# Nanobody mutations against a Cyanobacteriota toxin

Target, a toxin from Cyanobacteriota: MNFEWDEQKNELNISKHGFDFADAYRVFQLPIAVELDERNDYGEDRWIGIGLLDGRIVVIVYTEPDDKTIRIISLRKALTHERKRYEQYLKNRLV

Starting nanobody, numbered sequentially along its chain: QVQLVESGGGMVQPGGSLRLSCAASGFTISRYTMHWVRRAPGKGPEWVSTILPGIGITYYADSVKGRFTISRDNAKNTLYLQMNSLKPEDTALYYCAKDQRFLVGDSDELFYWGQGTQVTVSS

This is the structural model for those sequences.
Amino acid sequence: MNFEWDEQKNELNISKHGFDFADAYRVFQLPIAVELDERNDYGEDRWIGIGLLDGRIVVIVYTEPDDKTIRIISLRKALTHERKRYEQYLKNRLV
Amino acid sequence: QVQLVESGGGMVQPGGSLRLSCAASGFTISRYTMHWVRRAPGKGPEWVSTILPGIGITYYADSVKGRFTISRDNAKNTLYLQMNSLKPEDTALYYCAKDQRFLVGDSDELFYWGQGTQVTVSS
Repeated sequence: MNFEWDEQKNELNISKHGFDFADAYRVFQLPIAVELDERNDYGEDRWIGIGLLDGRIVVIVYTEPDDKTIRIISLRKALTHERKRYEQYLKNRLV
Repeated sequence: QVQLVESGGGMVQPGGSLRLSCAASGFTISRYTMHWVRRAPGKGPEWVSTILPGIGITYYADSVKGRFTISRDNAKNTLYLQMNSLKPEDTALYYCAKDQRFLVGDSDELFYWGQGTQVTVSS
């Protein structure tokens, strides 16, 4: 599994949100809730995930350019309503 | 209309193998997180394995790690659980489950699961 990103977008993400895409692989090592982003026609499948990074609930947006590559688009702290939905999602799982 | 039909269960000796199937209809299996869950006699549900949509990153409960493999065949819209080195404590009714949507808008999508397929591991 390979992770990639546009380095200029990463620099903006660090400046704006305080998260480095180089750490994004760790979001996938713990329980992550993922769904297809159908809000817009992006010309490719775009995924929205909510998971954990260093004890914080984060939102990650990514694409899959091939069958072994994840391309990171955005990584940020979850908003209050997103965190509440993730917490409810965890309560509704059978684990 | 969403439907999940599990099959492939049966009786097997300890150390044996089984492959479970979950035929899905009414949705595209590769677009959703899918799970295997089991219910042993007299116990509540226990999460077994998860596969993410898209590429399909996989996760396993510690109790099955290294013995079970979750997979899917997108062309057949079917989820699988390959169970190797089976133990008596793996005896349970096994369900596949479709995950709910949670982030995008008001969604009527819910957790769905099938009727289950029985796995019995006896010495």

All structures and binding outcomes described here were computed rather than measured.

## P53Y/F102Y

The P53Y/F102Y variant was predicted to bind far less strongly than the starting design, which remained the current lead. P53 in CDR2 had rested against target V34 and W47. F102 in CDR3 had touched target A33, V34 and I50, with backbone hydrogen bonds to E35 and R85. The candidate could not be placed reliably, so crowding by either tyrosine was only a possible explanation.

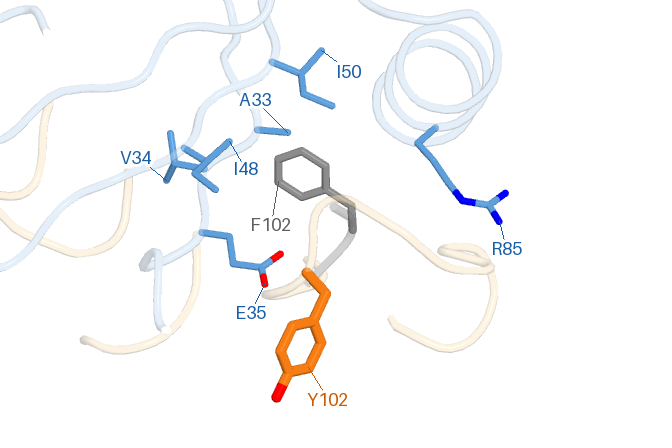
F102Y near target A33, V34, E35, I50 and R85, with the old side chain gray, the new one orange and target residues blue. The close-ups each come from a single predicted structure, whose polar contacts are dashed; the text follows the consensus of the predictions, so the two can differ.

## I55G/Q100L

The I55G/Q100L variant's modelled binding fell short of the current lead's. In CDR2, glycine kept the backbone hydrogen bond to target E64 but lost isoleucine's packing against M1, E64, D67, K68 and T69. Binder position 100 in CDR3 went from grazing target Y89 and N92 to making no stable contact. The missing isoleucine seemed the likelier cause, although neither mutation was tested alone.

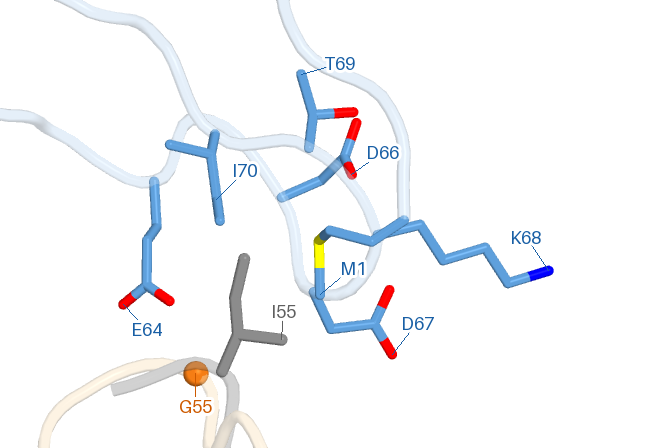
I55G beside target M1, E64, D67, K68 and T69.

## L52Y/I57N

Carrying L52Y/I57N, the binder was expected to underperform the current lead by a wide margin. These CDR2 residues had covered nonpolar target surface, L52 at I32 and V34, and I57 at M1 and F28. Added bulk or polarity may have suited that surface poorly, but no dependable binding arrangement emerged to show how.

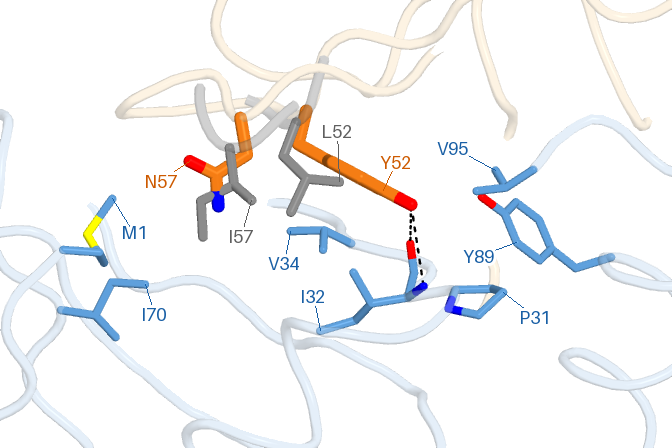
L52Y/I57N with target M1, I32, V34 and I70.

## I57W

With I57W on the binder, predicted binding went down against the current lead. Tryptophan kept the contacts with target M1 and F28 and also reached F3 and I70. The contacts did not explain the decline, and touching more of the target was evidently no guarantee of improvement.

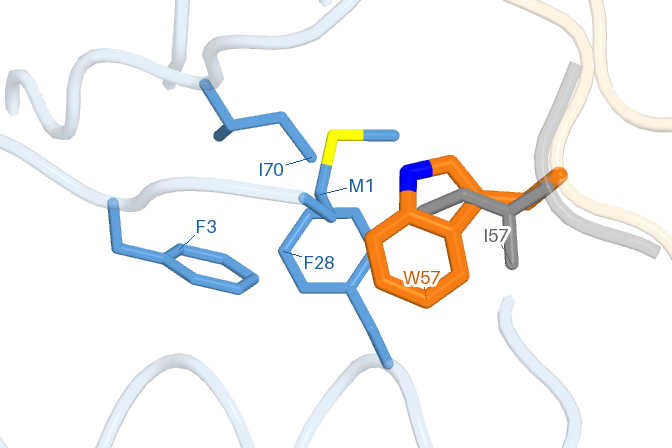
I57W among target M1, F3, F28 and I70.

## R31T

Grafting R31T onto the current lead improved its modelled grip, and the mutation was carried forward. This CDR1 position gave up a salt bridge with target E38 and only brushed target L36 and W47, while binder I55 gained contact with target I70. The salt bridge was apparently dispensable, perhaps because ordering and desolvating arginine offset its benefit.

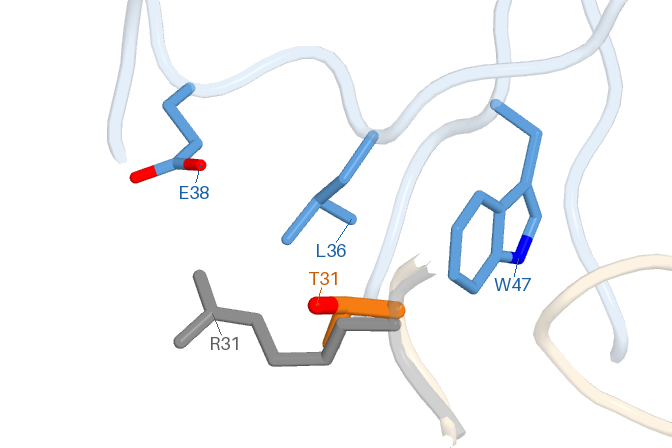
R31T near target L36, E38 and W47.

## G54K/A97M

Weaker binding than the current lead's was computed for G54K/A97M. In CDR2, G54 had skimmed target W47 and E64, whereas lysine packed against both and formed a salt bridge with D45. Framework position 97 traded a faint contact with target L94 for one with R93. Binder L52 lost target V34, which may have outweighed the gains, though neither mutation could be singled out.

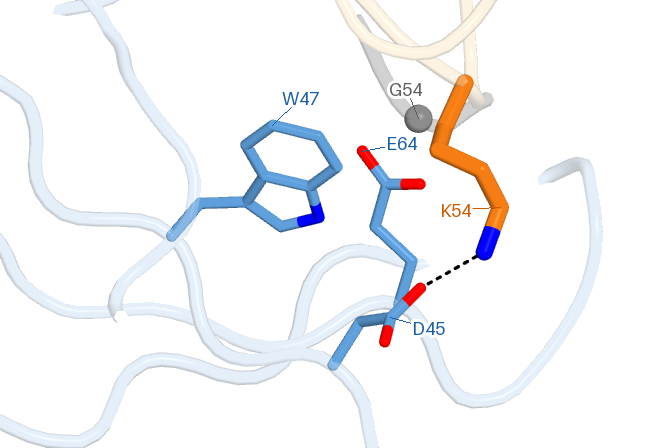
G54K with target D45, W47 and E64.

## L103I/V104L

The L103I/V104L variant was predicted to bind more strongly and became the current lead. In CDR3, I103 preserved the backbone hydrogen bonds to target E35 and R85 and the packing against E35, I48, G49 and I50. Where V104 had touched only target R39, leucine also reached D37 and I48 and made a backbone hydrogen bond to E35. Binder Y59 gained target L30 and P31. Leucine's longer reach plausibly helped, but the credit belonged to the pair.

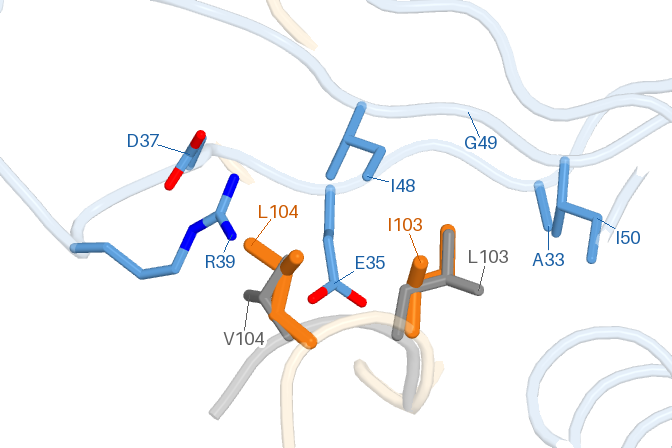
L103I/V104L against target E35, D37, R39, I48 and I50.

## L104D/D106F

The L104D/D106F variant's computed binding fell far below the current lead's. Aspartate kept the backbone hydrogen bond to target E35 but lost leucine's packing against D37, R39 and I48, and put a negative charge beside E35. Binder position 106, previously without a lasting contact, only grazed target R85. Repulsion and lost packing at position 104 were the likelier causes.

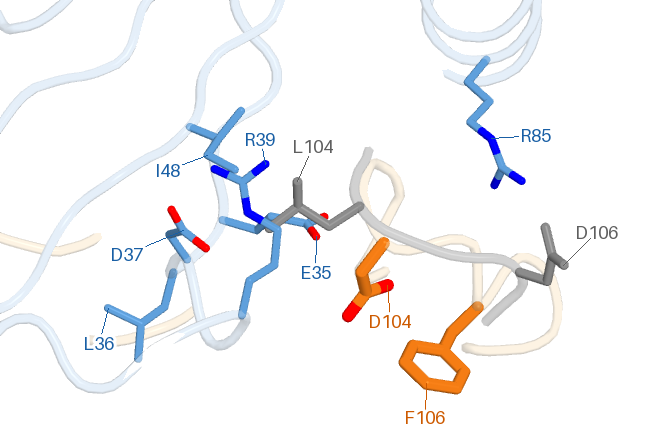
L104D/D106F near target E35, D37, R39, I48 and R85.

## L104E

Carrying L104E alone, the binder was predicted to trail the current lead by a large margin. Glutamate lost leucine's packing and backbone hydrogen bond and lay close to the like charges of target E35 and E38. This single mutation supported the inference that an acid was poorly suited here, despite the nearby target R39.

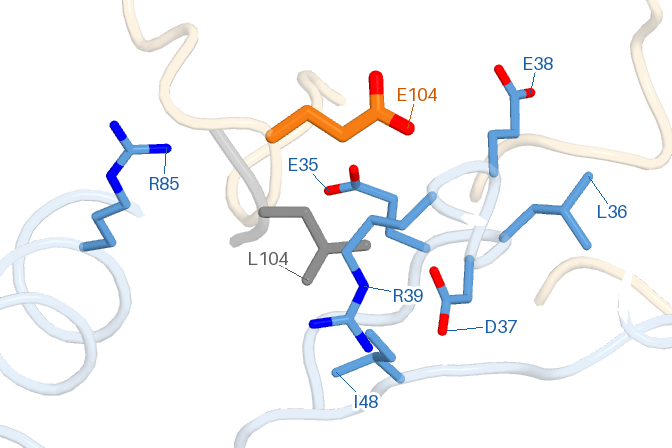
L104E beside target E35, D37, E38, R39 and I48.

## I57V/Y59E

With I57V/Y59E in CDR2, expected binding dropped sharply relative to the current lead. The shorter V57 lost target F28 and scarcely reached M1. Y59 had hydrogen-bonded to the backbone of target F28 and lain against F28, L30 and P31, whereas glutamate formed a salt bridge with R93. The new charge pair apparently could not replace the combined losses around F28.

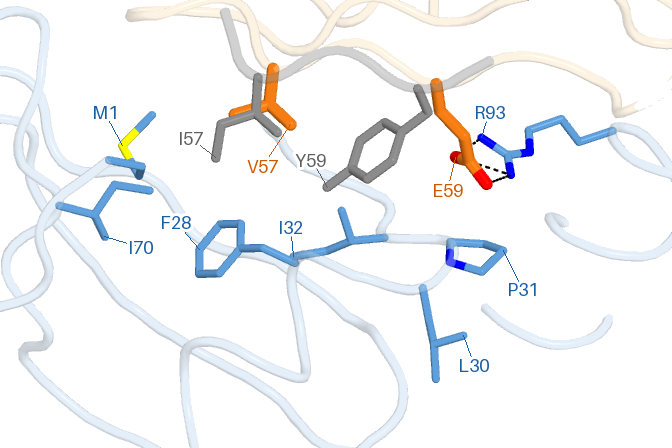
I57V/Y59E with target M1, F28, L30, P31 and R93.

## L52N/Y59V

Introducing L52N/Y59V into the current lead greatly loosened its predicted grip. L52 had covered target I32 and V34, and Y59 had engaged target F28, L30 and P31. Asparagine is polar and valine lacks tyrosine's reach and hydroxyl, but the modelled complex was too uncertain to confirm either explanation.

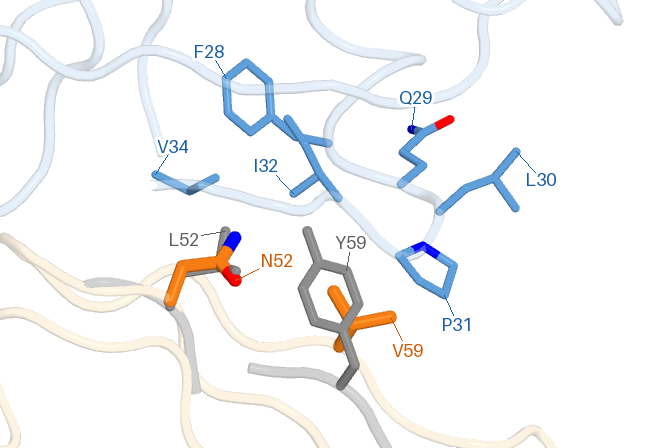
L52N/Y59V near target F28, L30, P31, I32 and V34.

## I57M/I103T

Much weaker binding than the current lead's was computed for I57M/I103T. M57 retained target M1 and F28 and added I70. T103 kept its backbone hydrogen bonds and added a hydrogen bond to target E35, but lost I48, G49 and I50. That lost nonpolar packing probably mattered, although methionine's share remained unknown.

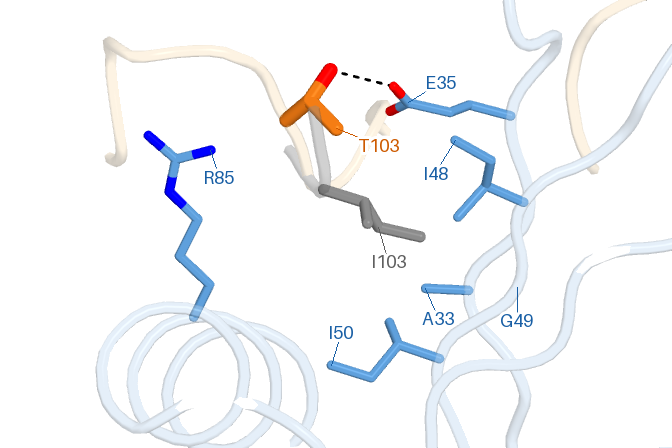
I103T with target E35, I48, G49, I50 and R85.

## I103K

The I103K variant was predicted to bind far less strongly than the current lead. Lysine stayed in contact with target E35 but lost I48, G49, I50 and the backbone hydrogen bond to R85, and its charge approached target R39. Like the threonine candidate, it suggested that this position needed a hydrophobic side chain.

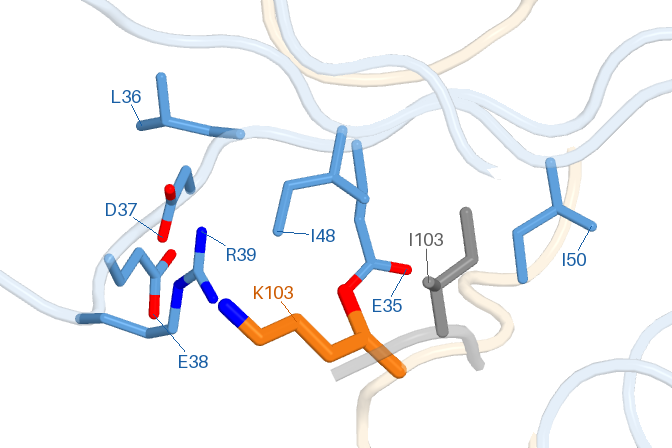
I103K among target E35, R39, I48 and I50.

## R101L/L104V

The R101L/L104V variant's modelled binding lagged far behind the current lead's. CDR3 position 101 exchanged its contact with target E35 and salt bridge with E38 for packing against Y89. V104 still touched target R39 and I48 but lost D37 and the backbone hydrogen bond to E35. Either mutation could have weakened the hold on this acidic stretch.

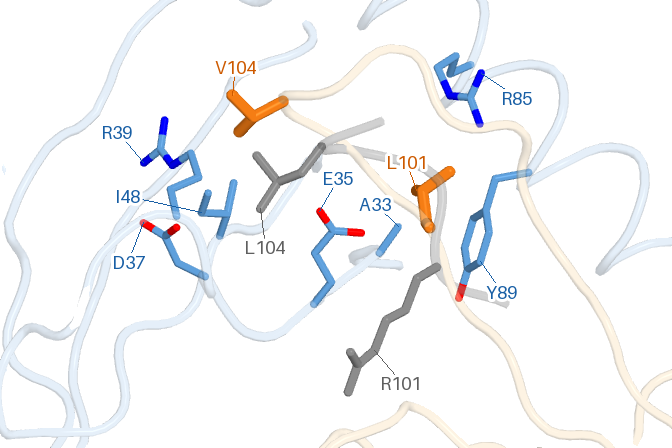
R101L/L104V near target E35, D37, R39, I48 and Y89.

## T31K/P53G

Carrying T31K/P53G, the binder outperformed the current lead in predicted binding and replaced it. K31 touched target L36, as threonine had in the current lead. G53 only skimmed target V34, W47 and E64, where proline had packed against the first two. Elsewhere, binder W47, I55 and I103 gained target R93, I70 and A33, respectively, while binder Y59 and Q100 lost some packing. Glycine may have let CDR2 settle differently, but the local contacts did not explain the gain, and neither mutation was isolated.

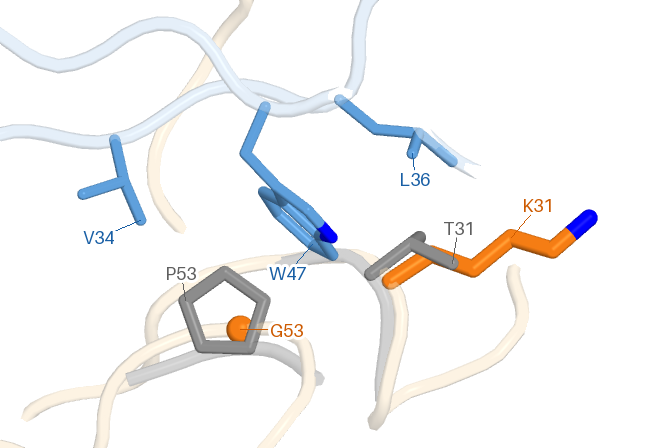
T31K/P53G beside target V34, L36 and W47.

## D99W

With D99W in CDR3, computed binding fell steeply against the current lead. Tryptophan still lay against target Y89 but lost aspartate's hydrogen bond to it, and binder F111 also lost contact with Y89. A small hydrogen-bond acceptor apparently suited this site better than a bulky ring.

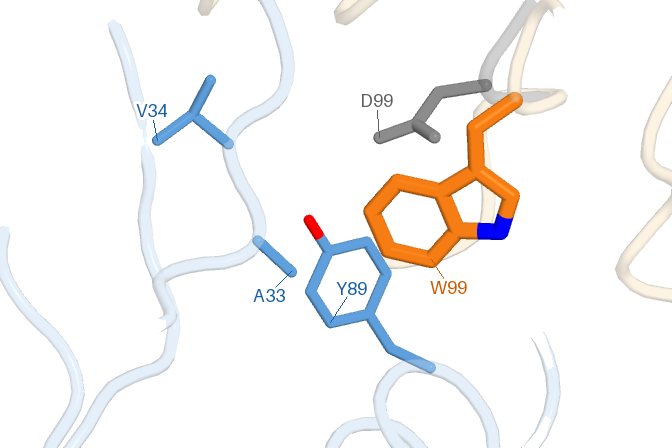
D99W with target A33, V34 and Y89.

## R31K/P53G/L103I/V104L

The best design differed from the start by R31K/P53G/L103I/V104L. It was predicted to bind far more strongly than the start, with a confidently modelled interface.

Final sequence: QVQLVESGGGMVQPGGSLRLSCAASGFTISKYTMHWVRRAPGKGPEWVSTILGGIGITYYADSVKGRFTISRDNAKNTLYLQMNSLKPEDTALYYCAKDQRFILGDSDELFYWGQGTQVTVSS

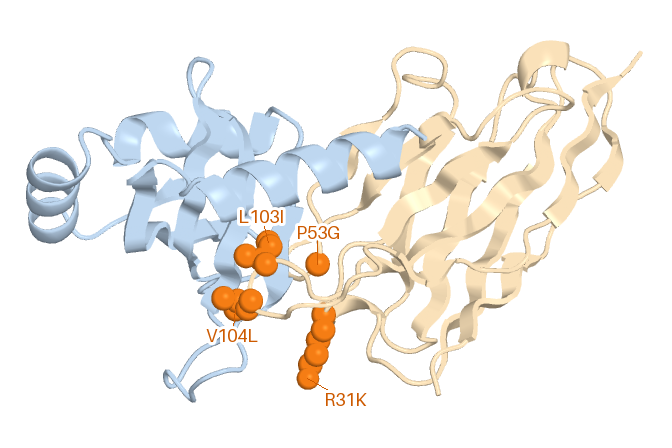
The final complex, with the target pale blue, the binder pale orange and side chains that differ from the start as orange spheres.

## What the predictions favored

In CDR3, the predictions favored hydrophobic F102, I103 and L104, each making a backbone hydrogen bond to target E35 and together covering A33, V34, I48 and I50. They also favored the small acceptor D99 at target Y89. Binder R101 was retained beside target E35, although its replacement was tested only in a pair.

In CDR2, the preferred residues were aliphatic L52 against target I32 and V34, I55 against M1, E64 and D67 through I70, and I57 against M1 and F28. Binder Y59 supplied a ring and a hydrogen bond at target F28. Binder position 53 accepted proline or glycine, and position 31 needed no salt bridge. Several of these preferences rested on paired mutations.

The predictions argued against acids at binder position 104, polar or charged residues at 103, and tryptophan at 57 or 99. Candidates that gained a salt bridge or side-chain hydrogen bond while giving up established nonpolar packing consistently fared worse.